# Changing a Nanobody One Step at a Time Against a Cytochrome c Domain Protein

The target is a bacterial cytochrome c domain-containing protein.

Target sequence: MSGIQWPRVKQILDGAMERWKTEHGRDAKMRGAHEGRISWNTKEDLATSSPYDKVLIDPDKVGNGRSAETNLIRILRGPIGGYRRMPSGGPYLTREEIEEIATWIDAGMPD

Starting nanobody, the first baseline: QVQLVESGGGLVQAGGSLRLSCAASGSIFNIILEGWYRQAPGKQRELVATITSRGLIKYADSVKGRFTISRDNAKNTVYLQMNSLKPEDTAVYYCRHVKLGRNGFETYWGQGTQVTVSS

Computed backbone of the complex, before any changes:
Amino acid sequence: MSGIQWPRVKQILDGAMERWKTEHGRDAKMRGAHEGRISWNTKEDLATSSPYDKVLIDPDKVGNGRSAETNLIRILRGPIGGYRRMPSGGPYLTREEIEEIATWIDAGMPD
Amino acid sequence: QVQLVESGGGLVQAGGSLRLSCAASGSIFNIILEGWYRQAPGKQRELVATITSRGLIKYADSVKGRFTISRDNAKNTVYLQMNSLKPEDTAVYYCRHVKLGRNGFETYWGQGTQVTVSS
């Protein structure tokens, strides 16, 4: 398992939002479709996010090779039950960026 | 370190009620999830009820409408009210806390408390 740490994950997520903002000409957080938002100013913000009353990172899926079952990884890879792939409308994270986040979750979400 | 002490288990007739308590002590900062799991003989430990730090509650389908999880923050205690108990609820019930630490998630378990429901 890689030594991926929180600052890299934050960088990936921040970068995705900057690409989204450039493409759409506005801040994603201003859209009503982001009610019950995912936030990641800190690791704690991401870890406790529950958009639409759904746990984003199920603690039972952390540190045990089950990161792909988390709602975070699932929504980054494609839609879930009527919810659009994140970020809505793209541009999306690359396969490599998503795998880095998945690896970090499988490592226990270290700082 | 987090120490968890469960209490409230015992023997009860079918249709009866029990209230489980889980008192937490030690370094209880950054607890992001609290919950109850159970394990019957010969079966895997299964989720019964969880409550997140943001107040999101989840129940196993088999206990919805009968069990209620709640928290008393002043006492650092989480409860499981178990009503309309059935023999299939017989199990050792474990309290779980998940703490978010610098090295990732830290899971703490209580010692377990036996619940036996006689027909």

Every structure here is a computer prediction, every call on binding is inferred from those predictions, and nothing has been measured in a lab.

## 1. S53R and R96K

Ser53 sits in CDR2, the second of the nanobody's three binding loops, and only grazes the target's Thr48. Arg96, in CDR3, forms a salt bridge with the target's Asp60. The changes put arginine at 53 and lysine at 96.

S53R with R96K, and predicted binding to the target. Direction: downward. The baseline stays as it is. The model cannot place either new side chain reliably, so the new contacts are unknown. Lysine keeps the positive charge of arginine, so lost charge is unlikely to be the reason; the bulk added at 53 may matter.

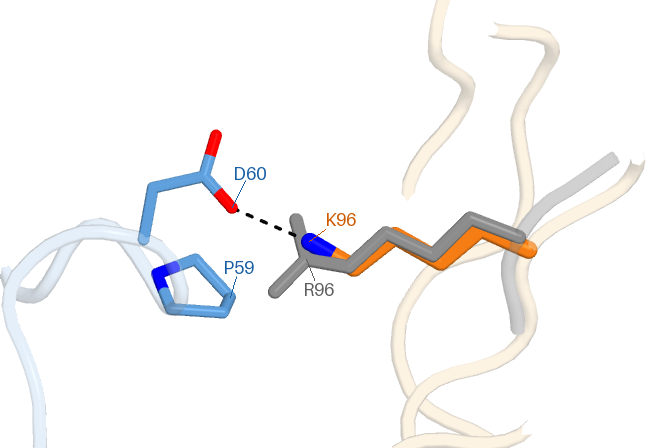
Close-up of R96K near the target's Pro59 and Asp60, with the old side chain gray, the new one orange and the target blue. Here and below, any dashes link polar atoms that lie close in one sampled model; the text goes by what most predictions agree on, which may be fewer bonds.

## 2. R54S and G104W

Arg54 in CDR2 hydrogen-bonds to both the backbone and the side chain of the target's Thr48 and lies against that residue. Gly104 in CDR3 makes slight contact with the target's Lys43, Gly108, Met109 and Pro110. Serine replaces the first, tryptophan the second.

Our model estimates that R54S and G104W together diminish binding, so neither is kept. No trustworthy position emerges for either new residue. Serine is too short to replace arginine's reach, and tryptophan is far larger than glycine; either could contribute.

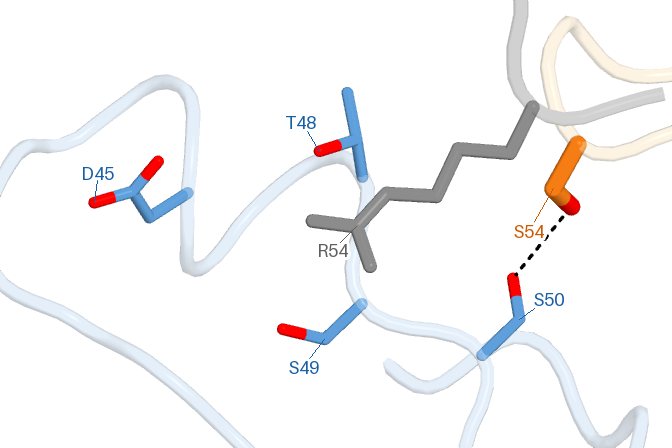
Close-up of R54S beside the target's Asp45, Thr48, Ser49 and Ser50.

## 3. R102S and N103M

Both changes are in CDR3. Arg102 meets the target's Asp111 in three ways: a salt bridge, side-chain packing and a backbone-to-backbone hydrogen bond. Asn103 lightly touches Gly108 and Pro110. They become serine and methionine.

It is through R102S and N103M that the binder is modified, and its predicted affinity for the target holds steady. The baseline is unchanged. Ser102 keeps only the backbone hydrogen bond to Asp111, while Met103 touches the same two residues as lightly as before. The surviving backbone bond may be what matters most at 102, with the salt bridge adding little.

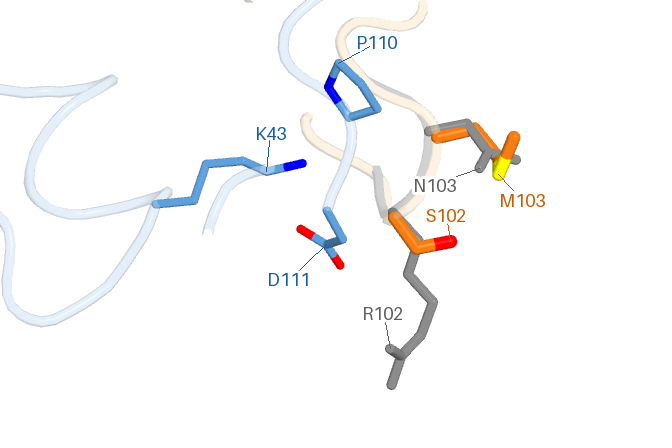
Close-up of R102S and N103M near the target's Lys43, Pro110 and Asp111.

## 4. L100W and G104L

Leu100 in CDR3 rests on the target's Lys43 and Glu44, two helix residues. Gly104, nearby in the same loop, has only its slight contacts. The changes are leucine to tryptophan and glycine to leucine.

L100W with G104L, and predicted binding to the target. Direction: downward. Both are dropped. The model gives no dependable placement for either side chain. Each is bulkier than the one it replaces, so crowding is a plausible cause, though the contacts cannot confirm it.

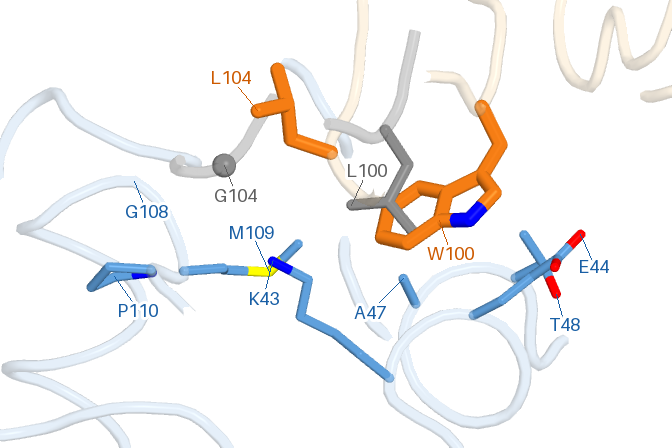
Close-up of L100W and G104L among target residues including Lys43, Glu44, Gly108 and Met109.

## 5. N30L and R102S

Asn30 in CDR1 has no steady contact with the target. Arg102 has its salt bridge, packing and backbone hydrogen bond with Asp111. Here leucine goes in at 30 and serine at 102.

Our model estimates that N30L and R102S together boost binding, and both join the baseline. Leu30 now sits against the target's Glu44, and Ser102 retains the backbone bond to Asp111. Elsewhere, Gly104 gains a backbone-to-backbone hydrogen bond with Gly108, while Phe105 loses its own and Tyr37 loses its hydrogen bond to Asp60. The new contact made by Leu30 probably helps, but the pair is not separated.

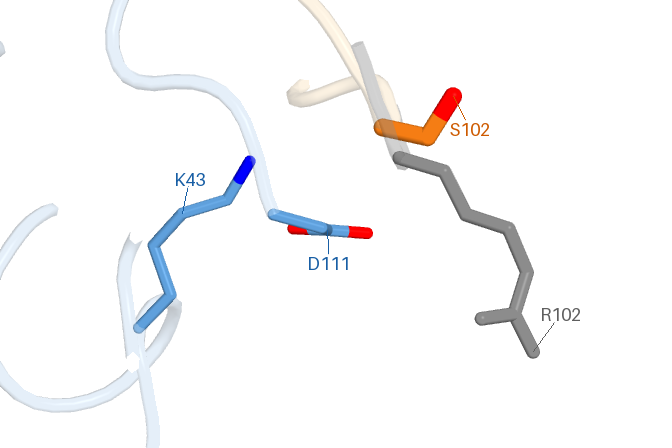
Close-up of R102S beside the target's Lys43 and Asp111.

## 6. R54T and G104T

In the current baseline, Arg54 hydrogen-bonds to the backbones of the target's Asp45 and Thr48 and to Thr48's side chain, which it also lies against. Gly104 shares a backbone-to-backbone hydrogen bond with Gly108. Both positions become threonine.

It is through R54T and G104T that the binder is modified, and its predicted affinity for the target falls steeply. The baseline stands. Neither threonine can be placed with confidence. Threonine is polar but short and uncharged, so it probably cannot do arginine's work at 54.

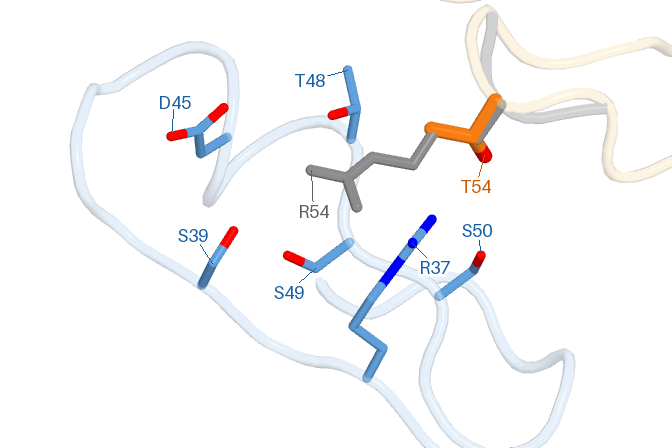
Close-up of R54T near target residues including Asp45, Thr48 and Ser49.

## 7. L33F and L100V

Leu33 in CDR1 rests on the target's Pro59. Leu100 now covers Lys43, Glu44 and Ala47. Phenylalanine replaces the first, valine the second.

L33F with L100V, and predicted binding to the target. Direction: downward. Neither change is carried on. Phe33 still meets Pro59, but Val100 reaches only Lys43. The binder's Tyr37 hydrogen-bonds to Asp60, its Lys58 forms a salt bridge with the target's Asp58, and Phe105 touches Ala47. Against those gains, Leu30 leaves Glu44 and Gly104 loses its bond to Gly108. Valine is smaller than leucine, which fits the thinner contact at 100.

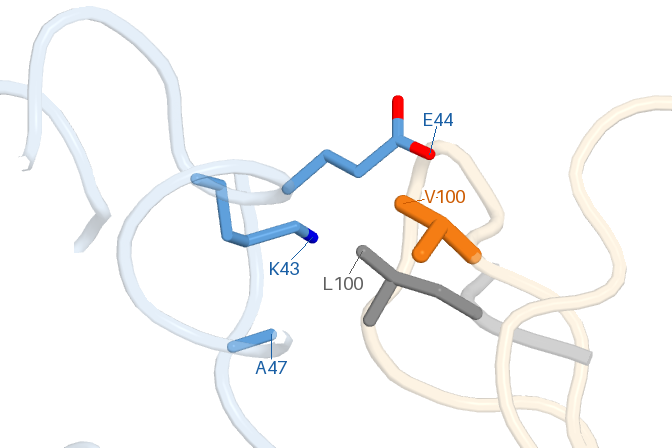
Close-up of L100V against the target's Lys43, Glu44 and Ala47.

## 8. S102A and G104M

Ser102 holds Asp111 through a backbone-to-backbone hydrogen bond, and Gly104 holds Gly108 in the same manner. The changes are serine to alanine and glycine to methionine, both in CDR3.

Our model estimates that S102A and G104M together diminish binding, and the baseline remains. Ala102 keeps the bond to Asp111 and adds one from its backbone to Lys43. Met104 only brushes Gly108, without the backbone bond. That loss, perhaps caused by the larger side chain, is the likelier explanation.

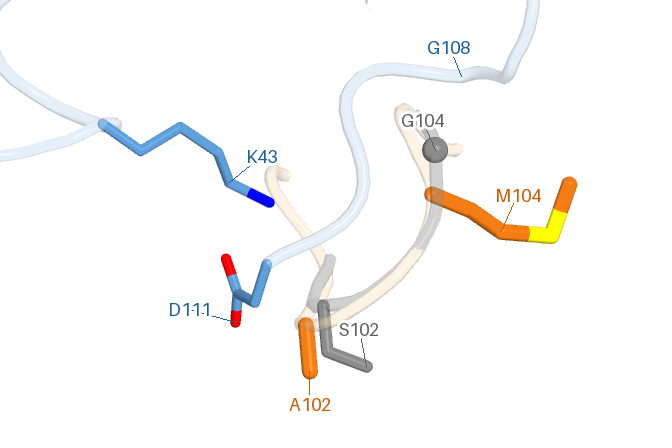
Close-up of S102A and G104M near the target's Lys43, Gly108 and Asp111.

## 9. R54K and G101S

Arg54 has its hydrogen bonds to Asp45 and Thr48 and its packing on Thr48. Gly101 in CDR3 offers a backbone hydrogen bond to the target's Lys43. Lysine goes in at 54 and serine at 101.

It is through R54K and G101S that the binder is modified, and its predicted affinity for the target holds steady. The baseline is kept. Lys54 still bonds to and rests on Thr48 but loses the backbone bonds, Ser101 keeps the bond to Lys43, and Leu56 loses touch with Val55. Lysine is also long and positively charged, which may explain why it serves nearly as well.

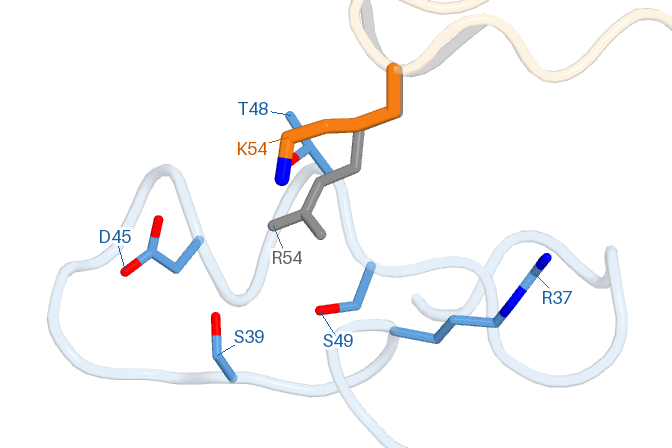
Close-up of R54K near target residues including Asp45, Thr48 and Ser49.

## 10. I32L and F105W

Ile32 in CDR1 sits against the target's Thr48. Phe105 in CDR3 covers Pro59, Val62 and Met109, a greasy patch. The changes are isoleucine to leucine and phenylalanine to tryptophan.

I32L with F105W, and predicted binding to the target. Direction: sharply downward. Both are set aside. The prediction leaves both new side chains without a reliable position. Leucine is as greasy as isoleucine, so shape is a better suspect than polarity at 32, and tryptophan's extra size may be a problem at 105.

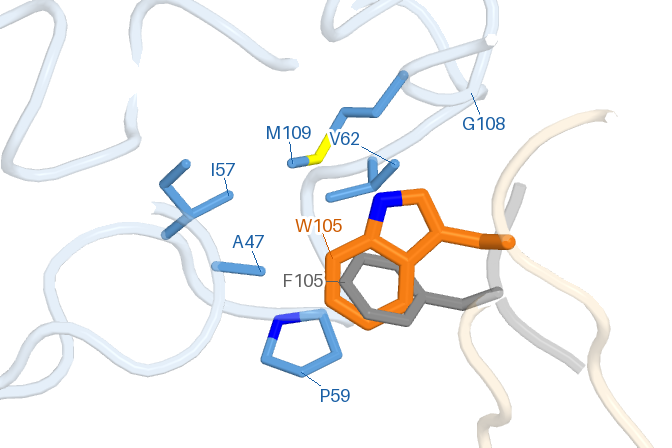
Close-up of F105W among target residues including Pro59, Val62 and Met109.

## 11. S53Y and R54N

These neighbors sit in CDR2. Ser53 skims Thr48, while Arg54 provides the hydrogen bonds to Asp45 and Thr48. Tyrosine replaces serine, and asparagine replaces arginine.

Our model estimates that S53Y and R54N together diminish binding greatly, so the baseline does not move. Neither residue settles into a position worth trusting. Asparagine can hydrogen-bond but is shorter than arginine and uncharged, which probably costs the contact with Thr48.

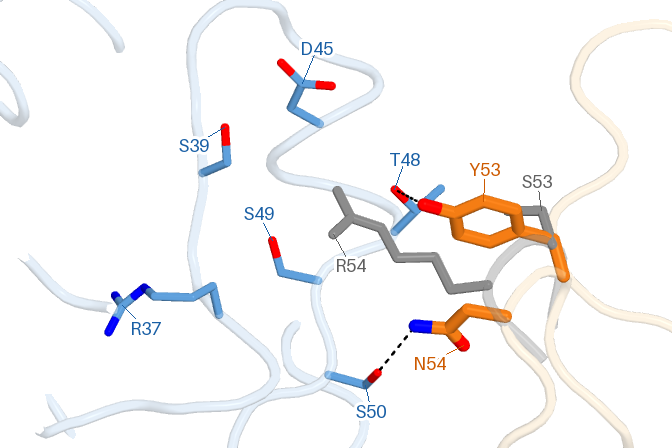
Close-up of S53Y and R54N near target residues including Asp45, Thr48 and Ser50.

## 12. S53R and L100F

Ser53 has its faint contact with Thr48, and Leu100 covers Lys43, Glu44 and Ala47. The changes bring arginine to 53 and phenylalanine to 100.

It is through S53R and L100F that the binder is modified, and its predicted affinity for the target falls steeply. The baseline holds. The model is unsure where either side chain goes. Both are larger than the originals, so poor fit is a reasonable guess, but the two effects cannot be told apart.

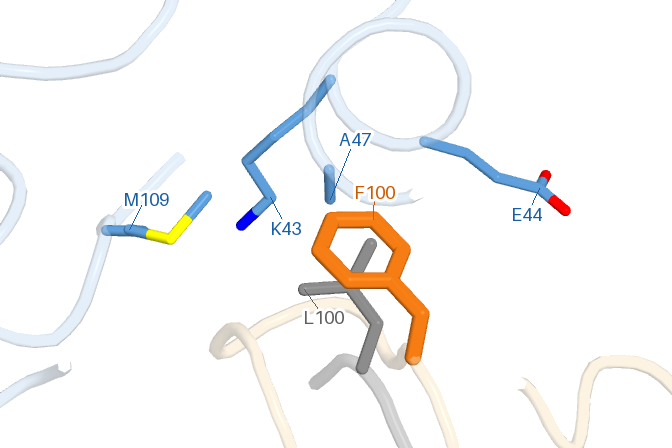
Close-up of L100F near the target's Lys43, Glu44, Ala47 and Met109.

## 13. L33F and F105W

Leu33 rests on Pro59, and Phe105 covers Pro59, Val62 and Met109. Phenylalanine goes in at 33 and tryptophan at 105.

L33F with F105W, and predicted binding to the target. Direction: downward. Neither is kept. Phe33 stays on Pro59. Trp105 spreads over Ile57, Pro59, Val62, Gly108 and Met109 and forms a backbone-to-backbone hydrogen bond with Gly108. Yet Leu30 leaves Glu44, Val98 leaves Pro59, and Gly104 loses its bond to Gly108. The larger aromatic rings may gain local contact at their neighbors' expense.

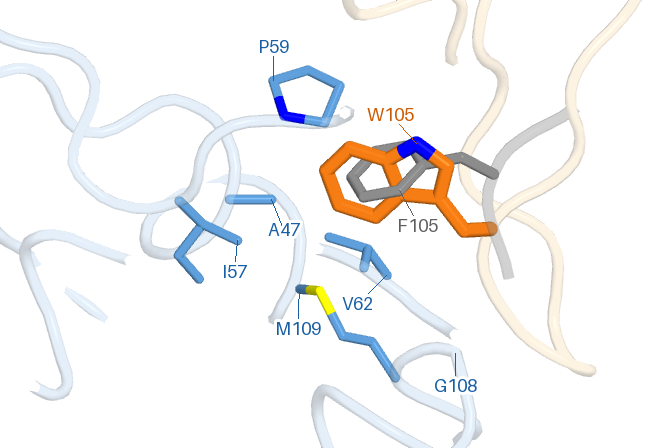
Close-up of F105W among target residues including Ile57, Pro59, Val62 and Met109.

## 14. L30G and L56V

Leu30 sits against Glu44. Leu56 in CDR2 lies along the target's Asp53, Lys54 and Val55. Glycine replaces the first, valine the second.

Our model estimates that L30G and L56V together diminish binding, and the baseline stays. Gly30 has no steady contact, and Val56 keeps Asp53 and Val55 but not Lys54. Both changes remove greasy side-chain surface, which fits the result.

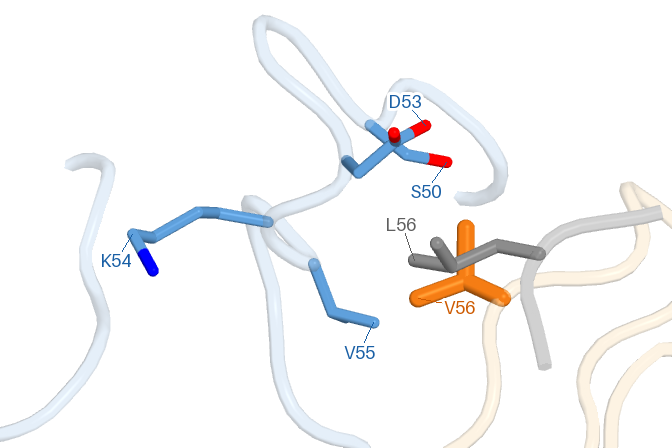
Close-up of L56V near the target's Ser50, Asp53, Lys54 and Val55.

## 15. I32M and R96K

Ile32 rests on Thr48, and Arg96 forms its salt bridge with Asp60. They become methionine and lysine.

It is through I32M and R96K that the binder is modified, and its predicted affinity for the target falls steeply. The baseline is untouched. Neither new side chain has a dependable placement. Methionine is longer and more flexible than isoleucine, which may suit this spot poorly, but the lysine could equally be to blame.

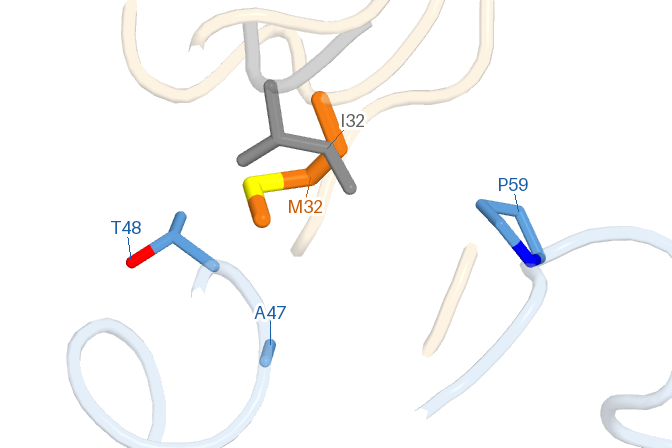
Close-up of I32M near the target's Ala47, Thr48 and Pro59.

## 16. R54D and F105I

Arg54 has its hydrogen bonds to Asp45 and Thr48, and Phe105 its greasy patch of Pro59, Val62 and Met109. Aspartate goes in at 54 and isoleucine at 105.

R54D with F105I, and predicted binding to the target. Direction: sharply downward. Both are discarded. No believable position is found for either. Aspartate reverses the charge at 54, and isoleucine gives up the aromatic ring at 105; both losses may count.

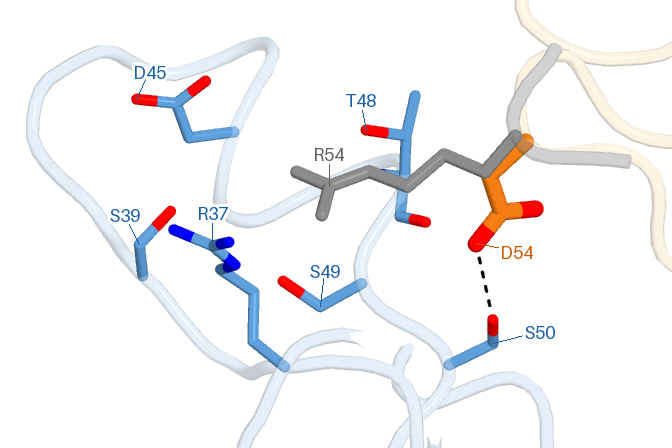
Close-up of R54D near target residues including Asp45, Thr48 and Ser49.

## 17. I32V and E34K

Ile32 sits on Thr48, while Glu34, also in CDR1, has no steady contact with the target. The changes are isoleucine to valine and glutamate to lysine.

Our model estimates that I32V and E34K together boost binding, and both enter the baseline. Val32 still rests on Thr48, Lys34 touches nothing steadily, and Leu56 loses Val55. These contacts do not explain the gain.

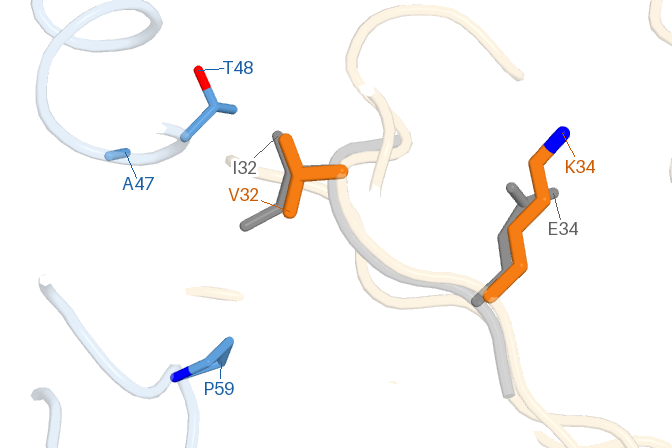
Close-up of I32V and E34K near the target's Ala47, Thr48 and Pro59.

## 18. F29S and G104S

Phe29 in CDR1 makes no steady contact with the target, and Gly104 has its backbone-to-backbone hydrogen bond with Gly108. Serine replaces both.

It is through F29S and G104S that the binder is modified, and its predicted affinity for the target rises. Both changes are adopted. Ser104 preserves the bond to Gly108, Ser29 remains out of contact, and neighboring Asn103 now rests on Pro110. That added contact may help, though which change brings it is unclear.

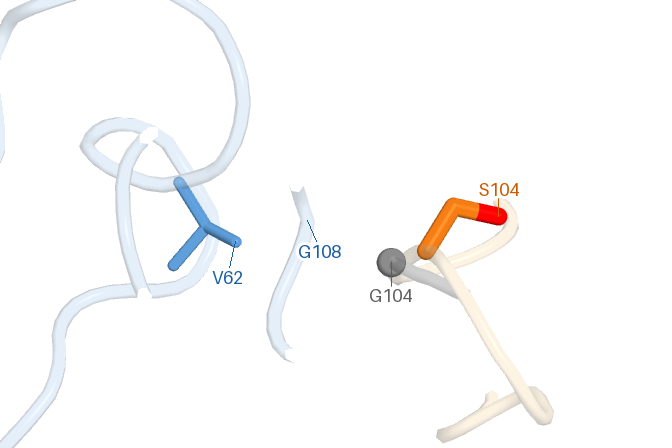
Close-up of G104S near the target's Val62 and Gly108.

## The final design

The best design is the one from step 18. It carries F29S, N30L, I32V, E34K, R102S and G104S, and its predicted binding is far better than the start's, with moderate confidence in the modelled interface.

Final sequence: QVQLVESGGGLVQAGGSLRLSCAASGSISLIVLKGWYRQAPGKQRELVATITSRGLIKYADSVKGRFTISRDNAKNTVYLQMNSLKPEDTAVYYCRHVKLGSNSFETYWGQGTQVTVSS

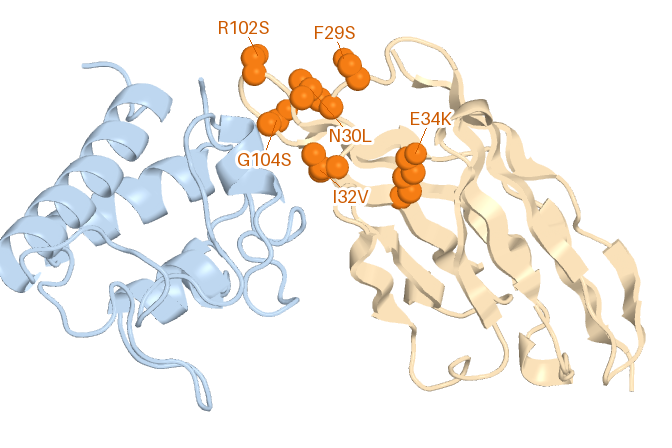
The whole final complex, with the target pale blue, the binder pale orange and the side chains that differ from the start as orange spheres.

## What this target wants from a binder

The predictions favor a long, positively charged side chain at 54, facing Asp45 and Thr48. Arginine is kept, lysine holds level in its one trial, and serine, threonine, asparagine and aspartate all appear in losing pairs. At 96, they favor arginine opposite Asp60; both pairs containing lysine lose.

Greasy contacts need a measured size. Leucine at 100 suits Lys43, Glu44 and Ala47, while valine, phenylalanine and tryptophan all come with losses. Phenylalanine at 105 suits Pro59, Val62 and Met109 better than tryptophan or isoleucine seems to. Valine at 32 belongs to a winning pair, leucine and methionine to losing ones. Leucine at 30 adds contact with Glu44, and leucine at 56 is worth keeping beside Asp53.

In CDR3, backbone contacts deserve protection. Serine at 102 keeps the bond to Asp111 without arginine's salt bridge. At 104, glycine or serine keeps the bond to Gly108, while threonine, leucine, methionine and tryptophan appear only in losing pairs. Bulk at 53 is also best avoided.

Because every step joins two changes, these are leanings rather than proofs, and the benefit of the changes at 29 and 34 remains unexplained.